Interviewer: The target is biotin--[acetyl-CoA-carboxylase] ligase from a Clostridiales bacterium.

Target sequence: MKKYYFDTLDSTNQEAKRTIRRGESGCFYVVADSQTSGRGQFEREFYSPPGGLYMSVCLTSGIRPDNACLTQAAAVAVCEAVEEMCGVRLGIKPVNDIIYKSKKAGGILVETTASHAGGDYYAVFGIGLNFREPPGGFPARLSGIAGHIFEHEVDRGALAEIISQRIFEYSKNFGSAEITGKYIERLVPHEGRN

Starting minibinder: MLDLEIFEINRLSDGDVIIYFWVDIDDKSWILAIKVAKGLDEVTIQAKDEDGNLDIFKEKKEGDDLESYLELIKRVAKRKYEELRQ

The predicted pose of the binder on its target:
């Protein structure tokens, strides 16, 4: 899968959409070291300092289920990639929060954009992961909410590649019983609002 | 006492729908996913209790109350499916 790498972007999802508008016709992914305008669900900010993983996986064909199915598959793929490569088990809080030690360690934002009128669509899988604690910590407003996954360096490029490959493989059967079972298995307990 | 909350709904490409519930029965909680097909046949895809044990509803043989709750949850899922078709 073709990779586009950037130092700083507004967001990887926005760059992915620009790449599509510039005429990209294949599947690809975008990685940035930081984002100045990272986004979550419902126009929420995703704090994106250097040191995290910020990427977008872009698929062109076979995308049929609604965004919730796509988000579930992406969340499972992220959790499996991190566990396989790094030995860390992550959880999921419906539908797009990646959880580690009861804190939000990342998020998923799936968007769709047309590649041409009346034709094919791109699914853009935006992924943000808090790898290590950012310099100076998380902003005060995120204290007790946001968390980080690792206490050591992790090869972000290698992890991005594994994530992109797993999302591509799952794109063959979004909404399947296999993916649904893996999603339920990683859901955190309901009590999260207490 | 039974408390239900639908927290997620997936529309599949073949027209089937998966409906996800938080289920609280007395002091115990489950996650239950019910797939509803075009003919209103349902398939329980997976259940998980608060301790992470899978398929707990599938093997329940105790008390009519739990079986009655599952049948009620299935009816809620079928009604929701019919609403989504409109």
């Amino acid at each position: 899968m073709k990779k586009y790498y950037f130092d700083t972007l507004d967001s990887t999802n926005q760059e992915a959409k620009r790449t599509i508008r510039r005429g990209e016709s294949g599947c690809f992914y975008v990685v940035a070291d930081s984002q100045t305008s990272g986004r979550g669900q419902f126009e929420r900010e995703f704090y994106s300092p250097p040191g995290g993983l910020y990427m977008s996986v872009c698929l062109t064909s076979g995308i049929r289920p609604d965004n919730a199915c796509l988000t579930q598959a992406a969340a499972v793929a992220v959790c499996e990639a991190v566990e396989e490569m790094c030995g860390v088990r992550l959880g999921i809080k419906p539908v797009n929060d990646i959880i580690y030690k009861s804190k939000k360690a990342g998020g998923i934002l799936v968007e769709t954009t047309a590649s041409h009128a009346g034709g094919d669509y791109y699914a853009v899988f935006g992924i943000g992961l808090n790898f290590r604690e950012p310099p100076g910590g998380f902003p005060a407003r995120l204290s007790g909410i946001a968390g980080h996954i690792f206490e050591h360096e992790v090869d972000r490029g290698a992890l991005a590649e594994i994530i992109s490959q797993r999302i591509f493989e799952y794109s063959k059967n979004f909404g399947s019983a296999e993916i649904t079972g893996k999603y339920i298995e990683r859901l955190v307990p309901h009590e999260g609002r207490n | 006492m039974l408390d239900l909350e639908i927290f997620e709904i997936n529309r599949l490409s073949d027209g089937d729908v998966i409906i996800y519930f938080w289920v609280d029965i007395d002091d115990k909680s489950w996650i239950l996913a019910i797939k509803v097909a075009k003919g209103l046949d349902e398939v329980t895809i997976q259940a998980k209790d608060e301790d992470g044990n899978l398929d707990i509803f599938k093997e329940k043989k105790e008390g009519d109350d739990l079986e009655s709750y599952l049948e009620l949850i299935k009816r809620v899922a079928k009604r929701k499916y019919e609403e989504l078709r409109q």

Designer: All structures and outcomes here are model predictions, untested by experiment.

Interviewer: Say we put Y20→L + W22→E into the starting binder, our template. Y20 hydrogen-bonds to target Q72 and lies against T180, Y183 and I184; W22 rests on target H190. Predicted gain, loss, or no real change?

Designer: A large loss, and the model cannot place the binder reliably. Removing both rings probably strips away too much contact surface.

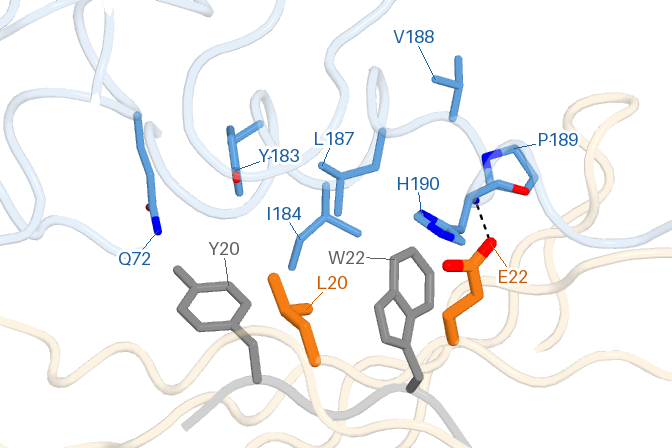
Y20→L + W22→E near target Q72, Y183, I184 and H190, with old side chains gray, new ones orange and target residues blue. These views use one predicted model apiece and draw its polar contacts as dashes; the text goes by what most predictions agree on, which may be fewer bonds.

Interviewer: Quick check on E5→K + E8→D. E5 forms a salt bridge with target R193, and E8 hydrogen-bonds to target Q72 and Y183. Gain, loss, or wash?

Designer: A large predicted loss, with no dependable pose. Lysine may repel R193, and the shorter aspartate may not reach its partners.

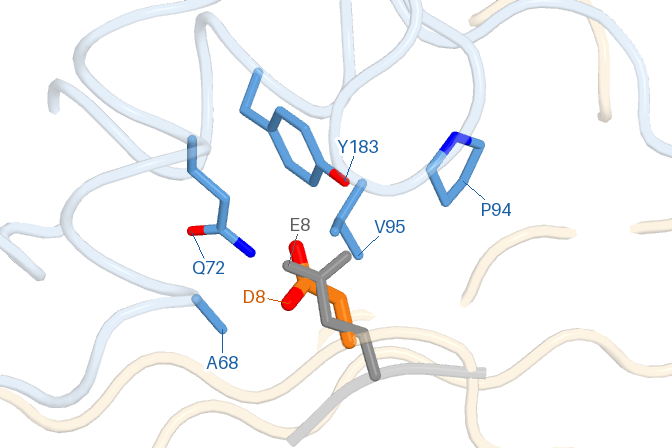
E8→D laid onto the template's pose, near target Q72 and Y183.

Interviewer: L12→Q + D24→T: keep or toss? L12 only grazes target C69 and G175, and D24 grazes H190.

Designer: Toss; predicted binding worsens and the placement becomes uncertain. Such light contacts don't explain it.

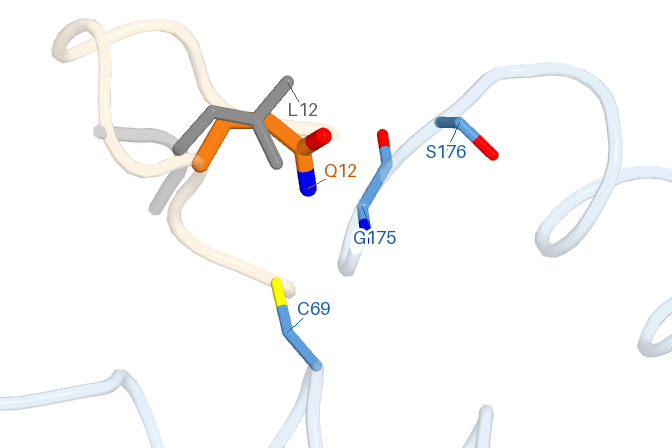
L12→Q near target C69, G175 and S176.

Interviewer: Would E8→D + I18→V bind better or worse than the template? E8 holds target Q72 and Y183, while I18 brushes G175 and T180.

Designer: Far worse, the model predicts, with no settled pose. Both pairs containing E8→D fare badly, suggesting glutamate's length matters, though neither isolates it.

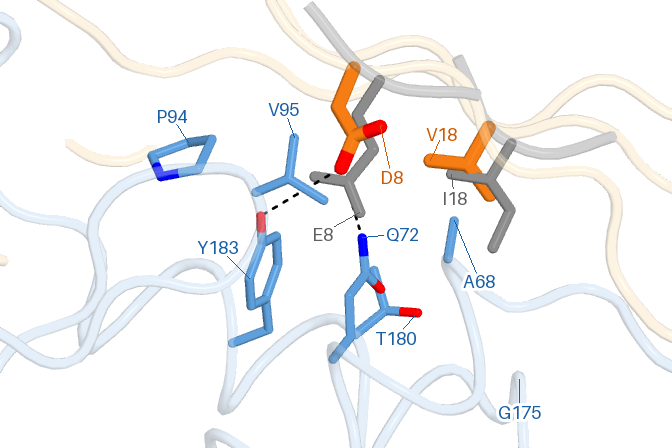
E8→D + I18→V near target Q72, G175, T180 and Y183.

Interviewer: Say we introduce Y20→S + I45→Y. Y20 covers the target's helical patch around Y183, and I45 leans on T180. Gain, loss, or no real change?

Designer: A large predicted loss, without a reliable complex. Serine likely leaves the patch uncovered, and tyrosine may crowd position 45.

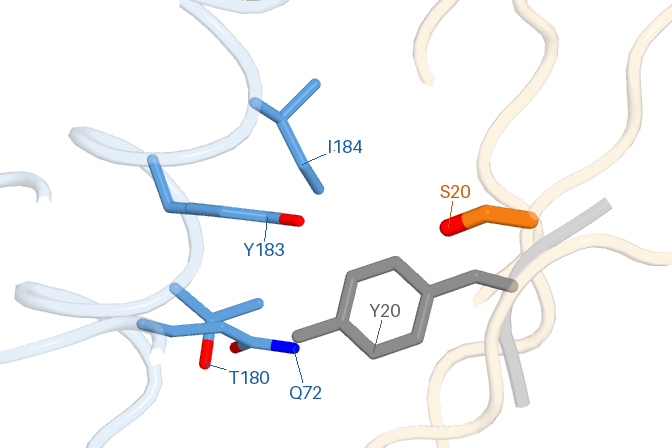
Y20→S near target Q72, T180, Y183 and I184.

Interviewer: Now N10→Q + W22→F. N10 touches target C69 and hydrogen-bonds to Q72; W22 meets H190. Gain, loss, or wash?

Designer: A large predicted loss, leaving the docking unclear. Both changes look conservative, but a longer amide could misplace the hydrogen bond, and a smaller ring could cover H190 poorly.

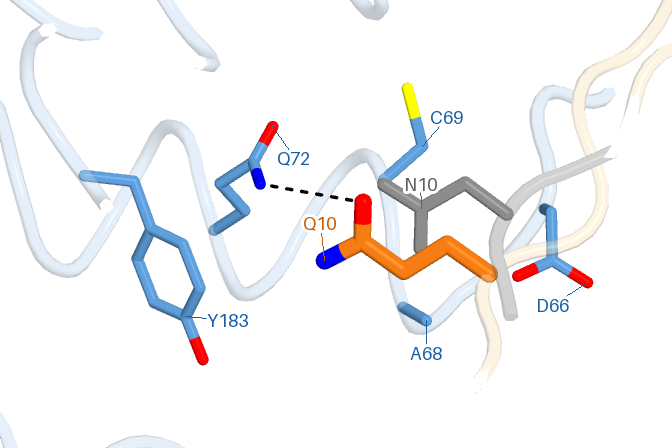
N10→Q near target C69, Q72 and Y183.

Interviewer: Y20→F + I45→V: keep or toss? Y20's hydroxyl bonds to target Q72, and I45 contacts T180.

Designer: Keep; predicted binding improves greatly, and this becomes the template. F20 loses the hydrogen bond but sits against target Q72, T180, Y183 and I184, while V45 makes no lasting contact. Binder D3 gains a salt bridge to target R193, and binder Q46 leaves I184. The ring seems to matter more than its hydroxyl, but these contacts don't account for so large a gain.

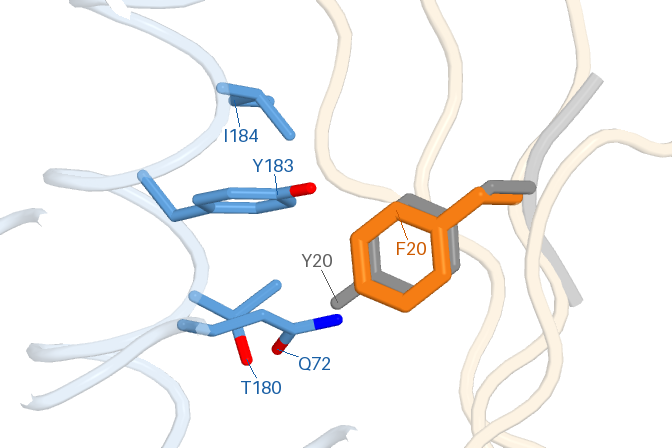
Y20→F near target Q72, T180, Y183 and I184.

Interviewer: Would S29→E + A47→S bind better or worse? S29 has no consistent target contact, and A47 skims target I184.

Designer: Better, by prediction, so both join the template. E29 rests against target H190 and hydrogen-bonds to its backbone, S47 still skims I184, and binder D24 loses contact with target R193. Glutamate's reach toward that loop may help, though the changes aren't separated.

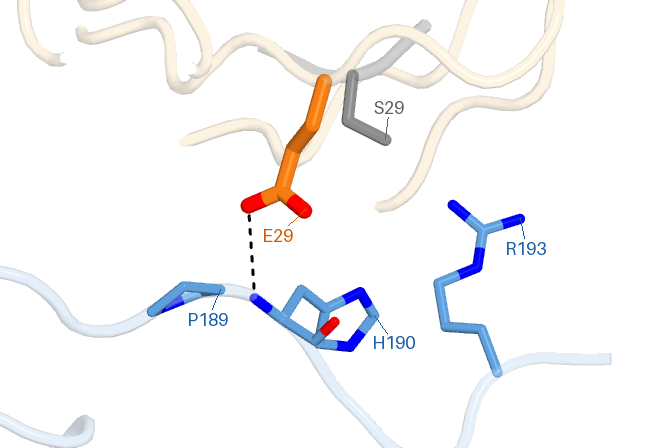
S29→E near target P189, H190 and R193.

Interviewer: Say we make I18→F + K48→M. I18 brushes target G175 and T180; K48 hydrogen-bonds to the backbone of target I184, E185 and L187. Gain, loss, or no real change?

Designer: A large predicted loss. F18 reaches target A177, T180 and I184, but M48 only touches L187. The binder shifts, gaining contacts around G175 while its F7, E8 and R11 lose some. Lysine's amine probably caps the exposed carbonyls where the target helix ends, which methionine cannot do; the bulky F18 may also displace the binder.

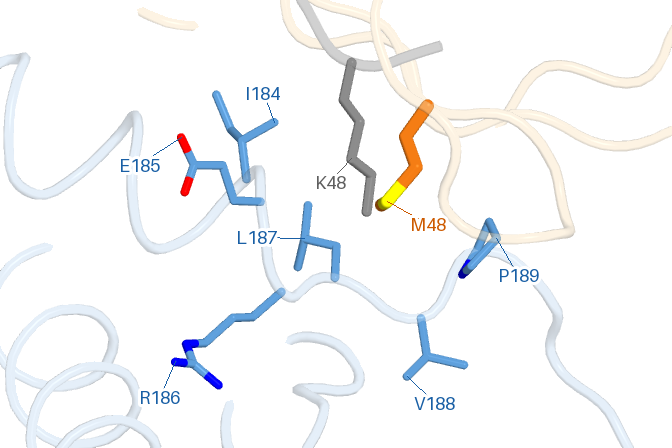
K48→M near target I184, E185 and L187.

Interviewer: A check on L4→Y + E5→N. L4 makes no regular contact, and E5 now just grazes target H190. Gain, loss, or wash?

Designer: A predicted wash, so the template stays. Neither new residue engages the target, and binder R11 loses its backbone hydrogen bond to target D66. This end of the strand appears tolerant.

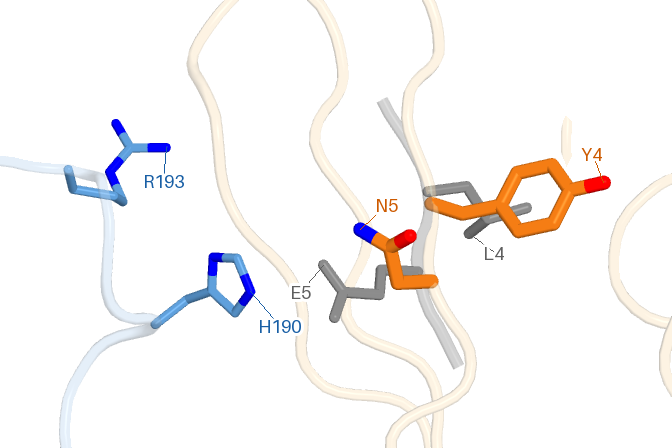
L4→Y + E5→N near target H190 and R193.

Interviewer: F20→V + L54→Y: keep or toss? F20 covers target Q72, T180, Y183 and I184, and L54 lies against I184 and E185.

Designer: Toss; predicted binding falls sharply, with no trustworthy pose. Every nonaromatic residue tried at 20 fares badly, suggesting the patch needs a ring, though each comes with another change. Here Y54 may also be too bulky.

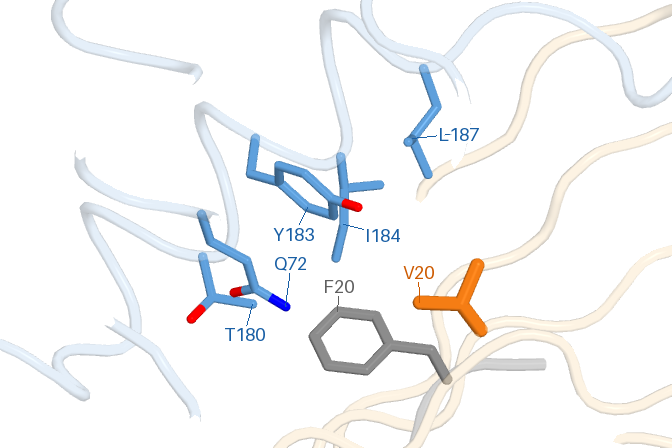
F20→V near target Q72, T180, Y183 and I184.

Interviewer: Would E8→P + N10→F bind better or worse? E8 bonds to target Q72 and Y183; N10 bonds to Q72 and touches A68 and C69.

Designer: Much worse in the prediction, and the binder finds no clear position. Neither new side chain can make those hydrogen bonds, and proline may distort the first strand.

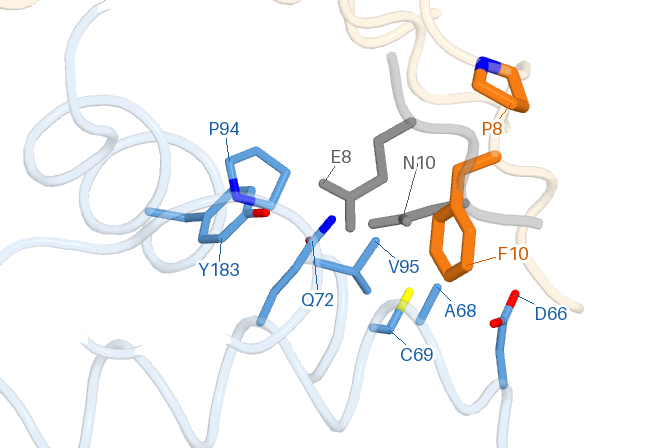
E8→P + N10→F laid onto the template's pose, near target A68, C69, Q72 and Y183.

Interviewer: Say we add I9→V + K35→R. I9 lightly touches target A68, and K35 has no stable partner on the target. Gain, loss, or no real change?

Designer: A predicted gain, and both enter the template. R35 hydrogen-bonds to the backbone of target G175, while V9 only skims D66 and A68. Arginine's long, hydrogen-donating side chain plausibly anchors this edge, but V9 may contribute too.

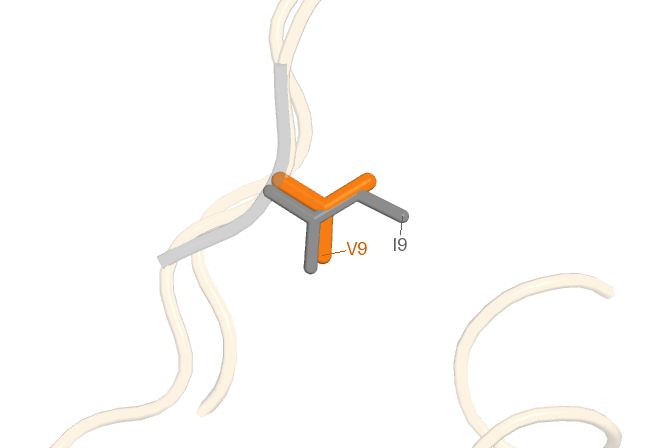
I9→V, with no target residue close enough to be drawn.

Interviewer: Next, L12→F + Q46→V. L12 grazes target C69 and G175; Q46 now hydrogen-bonds to target A177's backbone and contacts A177 and T180. Gain, loss, or wash?

Designer: A large predicted loss, despite added contacts. F12 lies against target D66, C69 and G175, binder S13 bonds to D66, and V46 touches A177, T180 and I184. Valine gives up the backbone hydrogen bond, which may be the cost, although both replacements tried for L12 also appear in weaker designs.

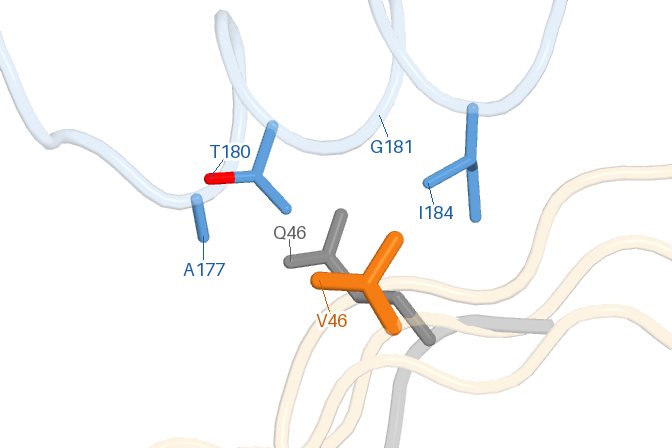
Q46→V near target A177, T180, G181 and I184.

Interviewer: F20→Y + V45→I, restoring the original residues: keep or toss? F20 sits on the target's Y183 patch, and V45 makes no lasting contact.

Designer: Either; predicted binding is about the same, and the template keeps F20 and V45. Y20 regains its bond to target Q72, I45 stays clear, and binder L12 and S13 pick up target D66. Either ring apparently serves, so the earlier gain may depend on the surrounding sequence.

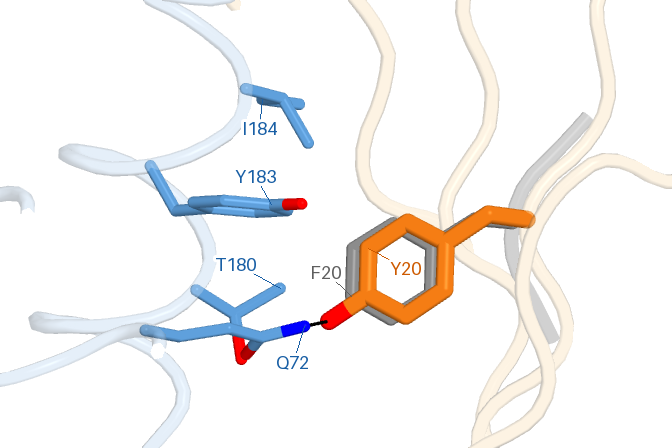
F20→Y near target Q72, T180, Y183 and I184.

Interviewer: Would E5→Y + I31→H bind better or worse? E5 currently hydrogen-bonds to target H190, and I31 nestles against target I184 and L187.

Designer: Worse, by prediction. Y5 keeps the bond and leans on H190, and binder D27 and E29 add contacts along that loop, but H31 loses I184. Polar histidine probably suits this greasy surface less well than isoleucine.

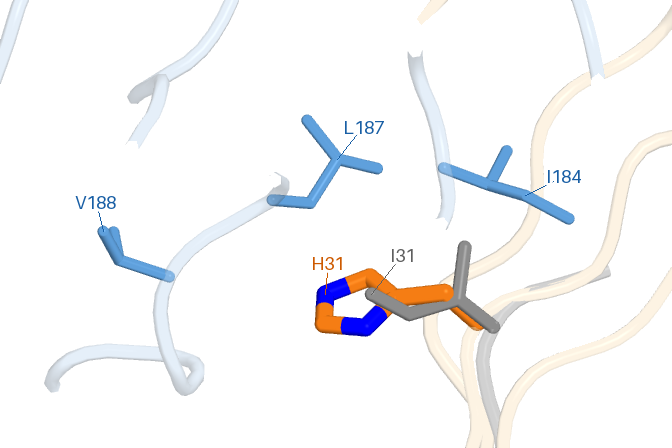
I31→H near target I184, L187 and V188.

Interviewer: Which design comes out best overall?

Designer: The template carrying I9→V + Y20→F + S29→E + K35→R + I45→V + A47→S. Its interface is confidently modelled, and it is predicted to bind far better than the start.

Final sequence: MLDLEIFEVNRLSDGDVIIFFWVDIDDKEWILAIRVAKGLDEVTVQSKDEDGNLDIFKEKKEGDDLESYLELIKRVAKRKYEELRQ

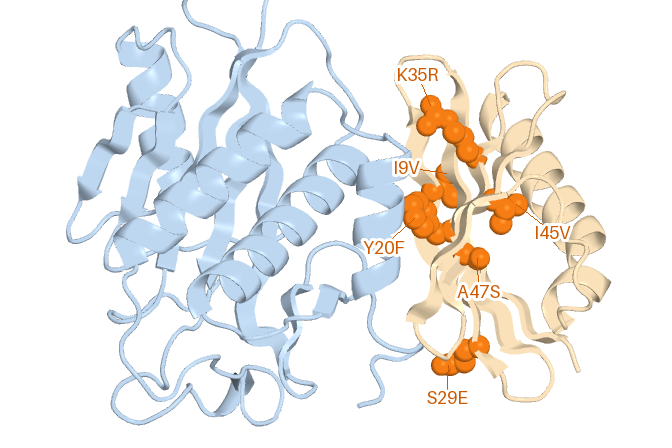
The final complex, with the target pale blue, the binder pale orange and side chains that differ from the start as orange spheres.

Interviewer: What does this target want from a binder?

Designer: The predictions favor a hydrophobic center ringed by well-placed hydrogen bonds, though paired changes leave individual roles inferred. The center is phenylalanine or tyrosine at binder position 20, over target T180, Y183 and I184. Binder F7, I31 and L54 extend that cover across target P94, L187 and I184, and W22 meets target H190.

Around it, they favor binder E8 and N10 at their present lengths for target Q72, and side chains that donate hydrogen bonds to the target's backbone: R35 to G175, Q46 to A177 and K48 to the helix end. Binder E29 comes with a predicted gain, but its H190 contact doesn't persist in the final model. Positions 4 and 5 look more forgiving.

The predictions argue against removing the ring at 20, shrinking W22, resizing E8 or N10, putting a polar residue at 31, or trading backbone hydrogen bonds for extra hydrophobic contact.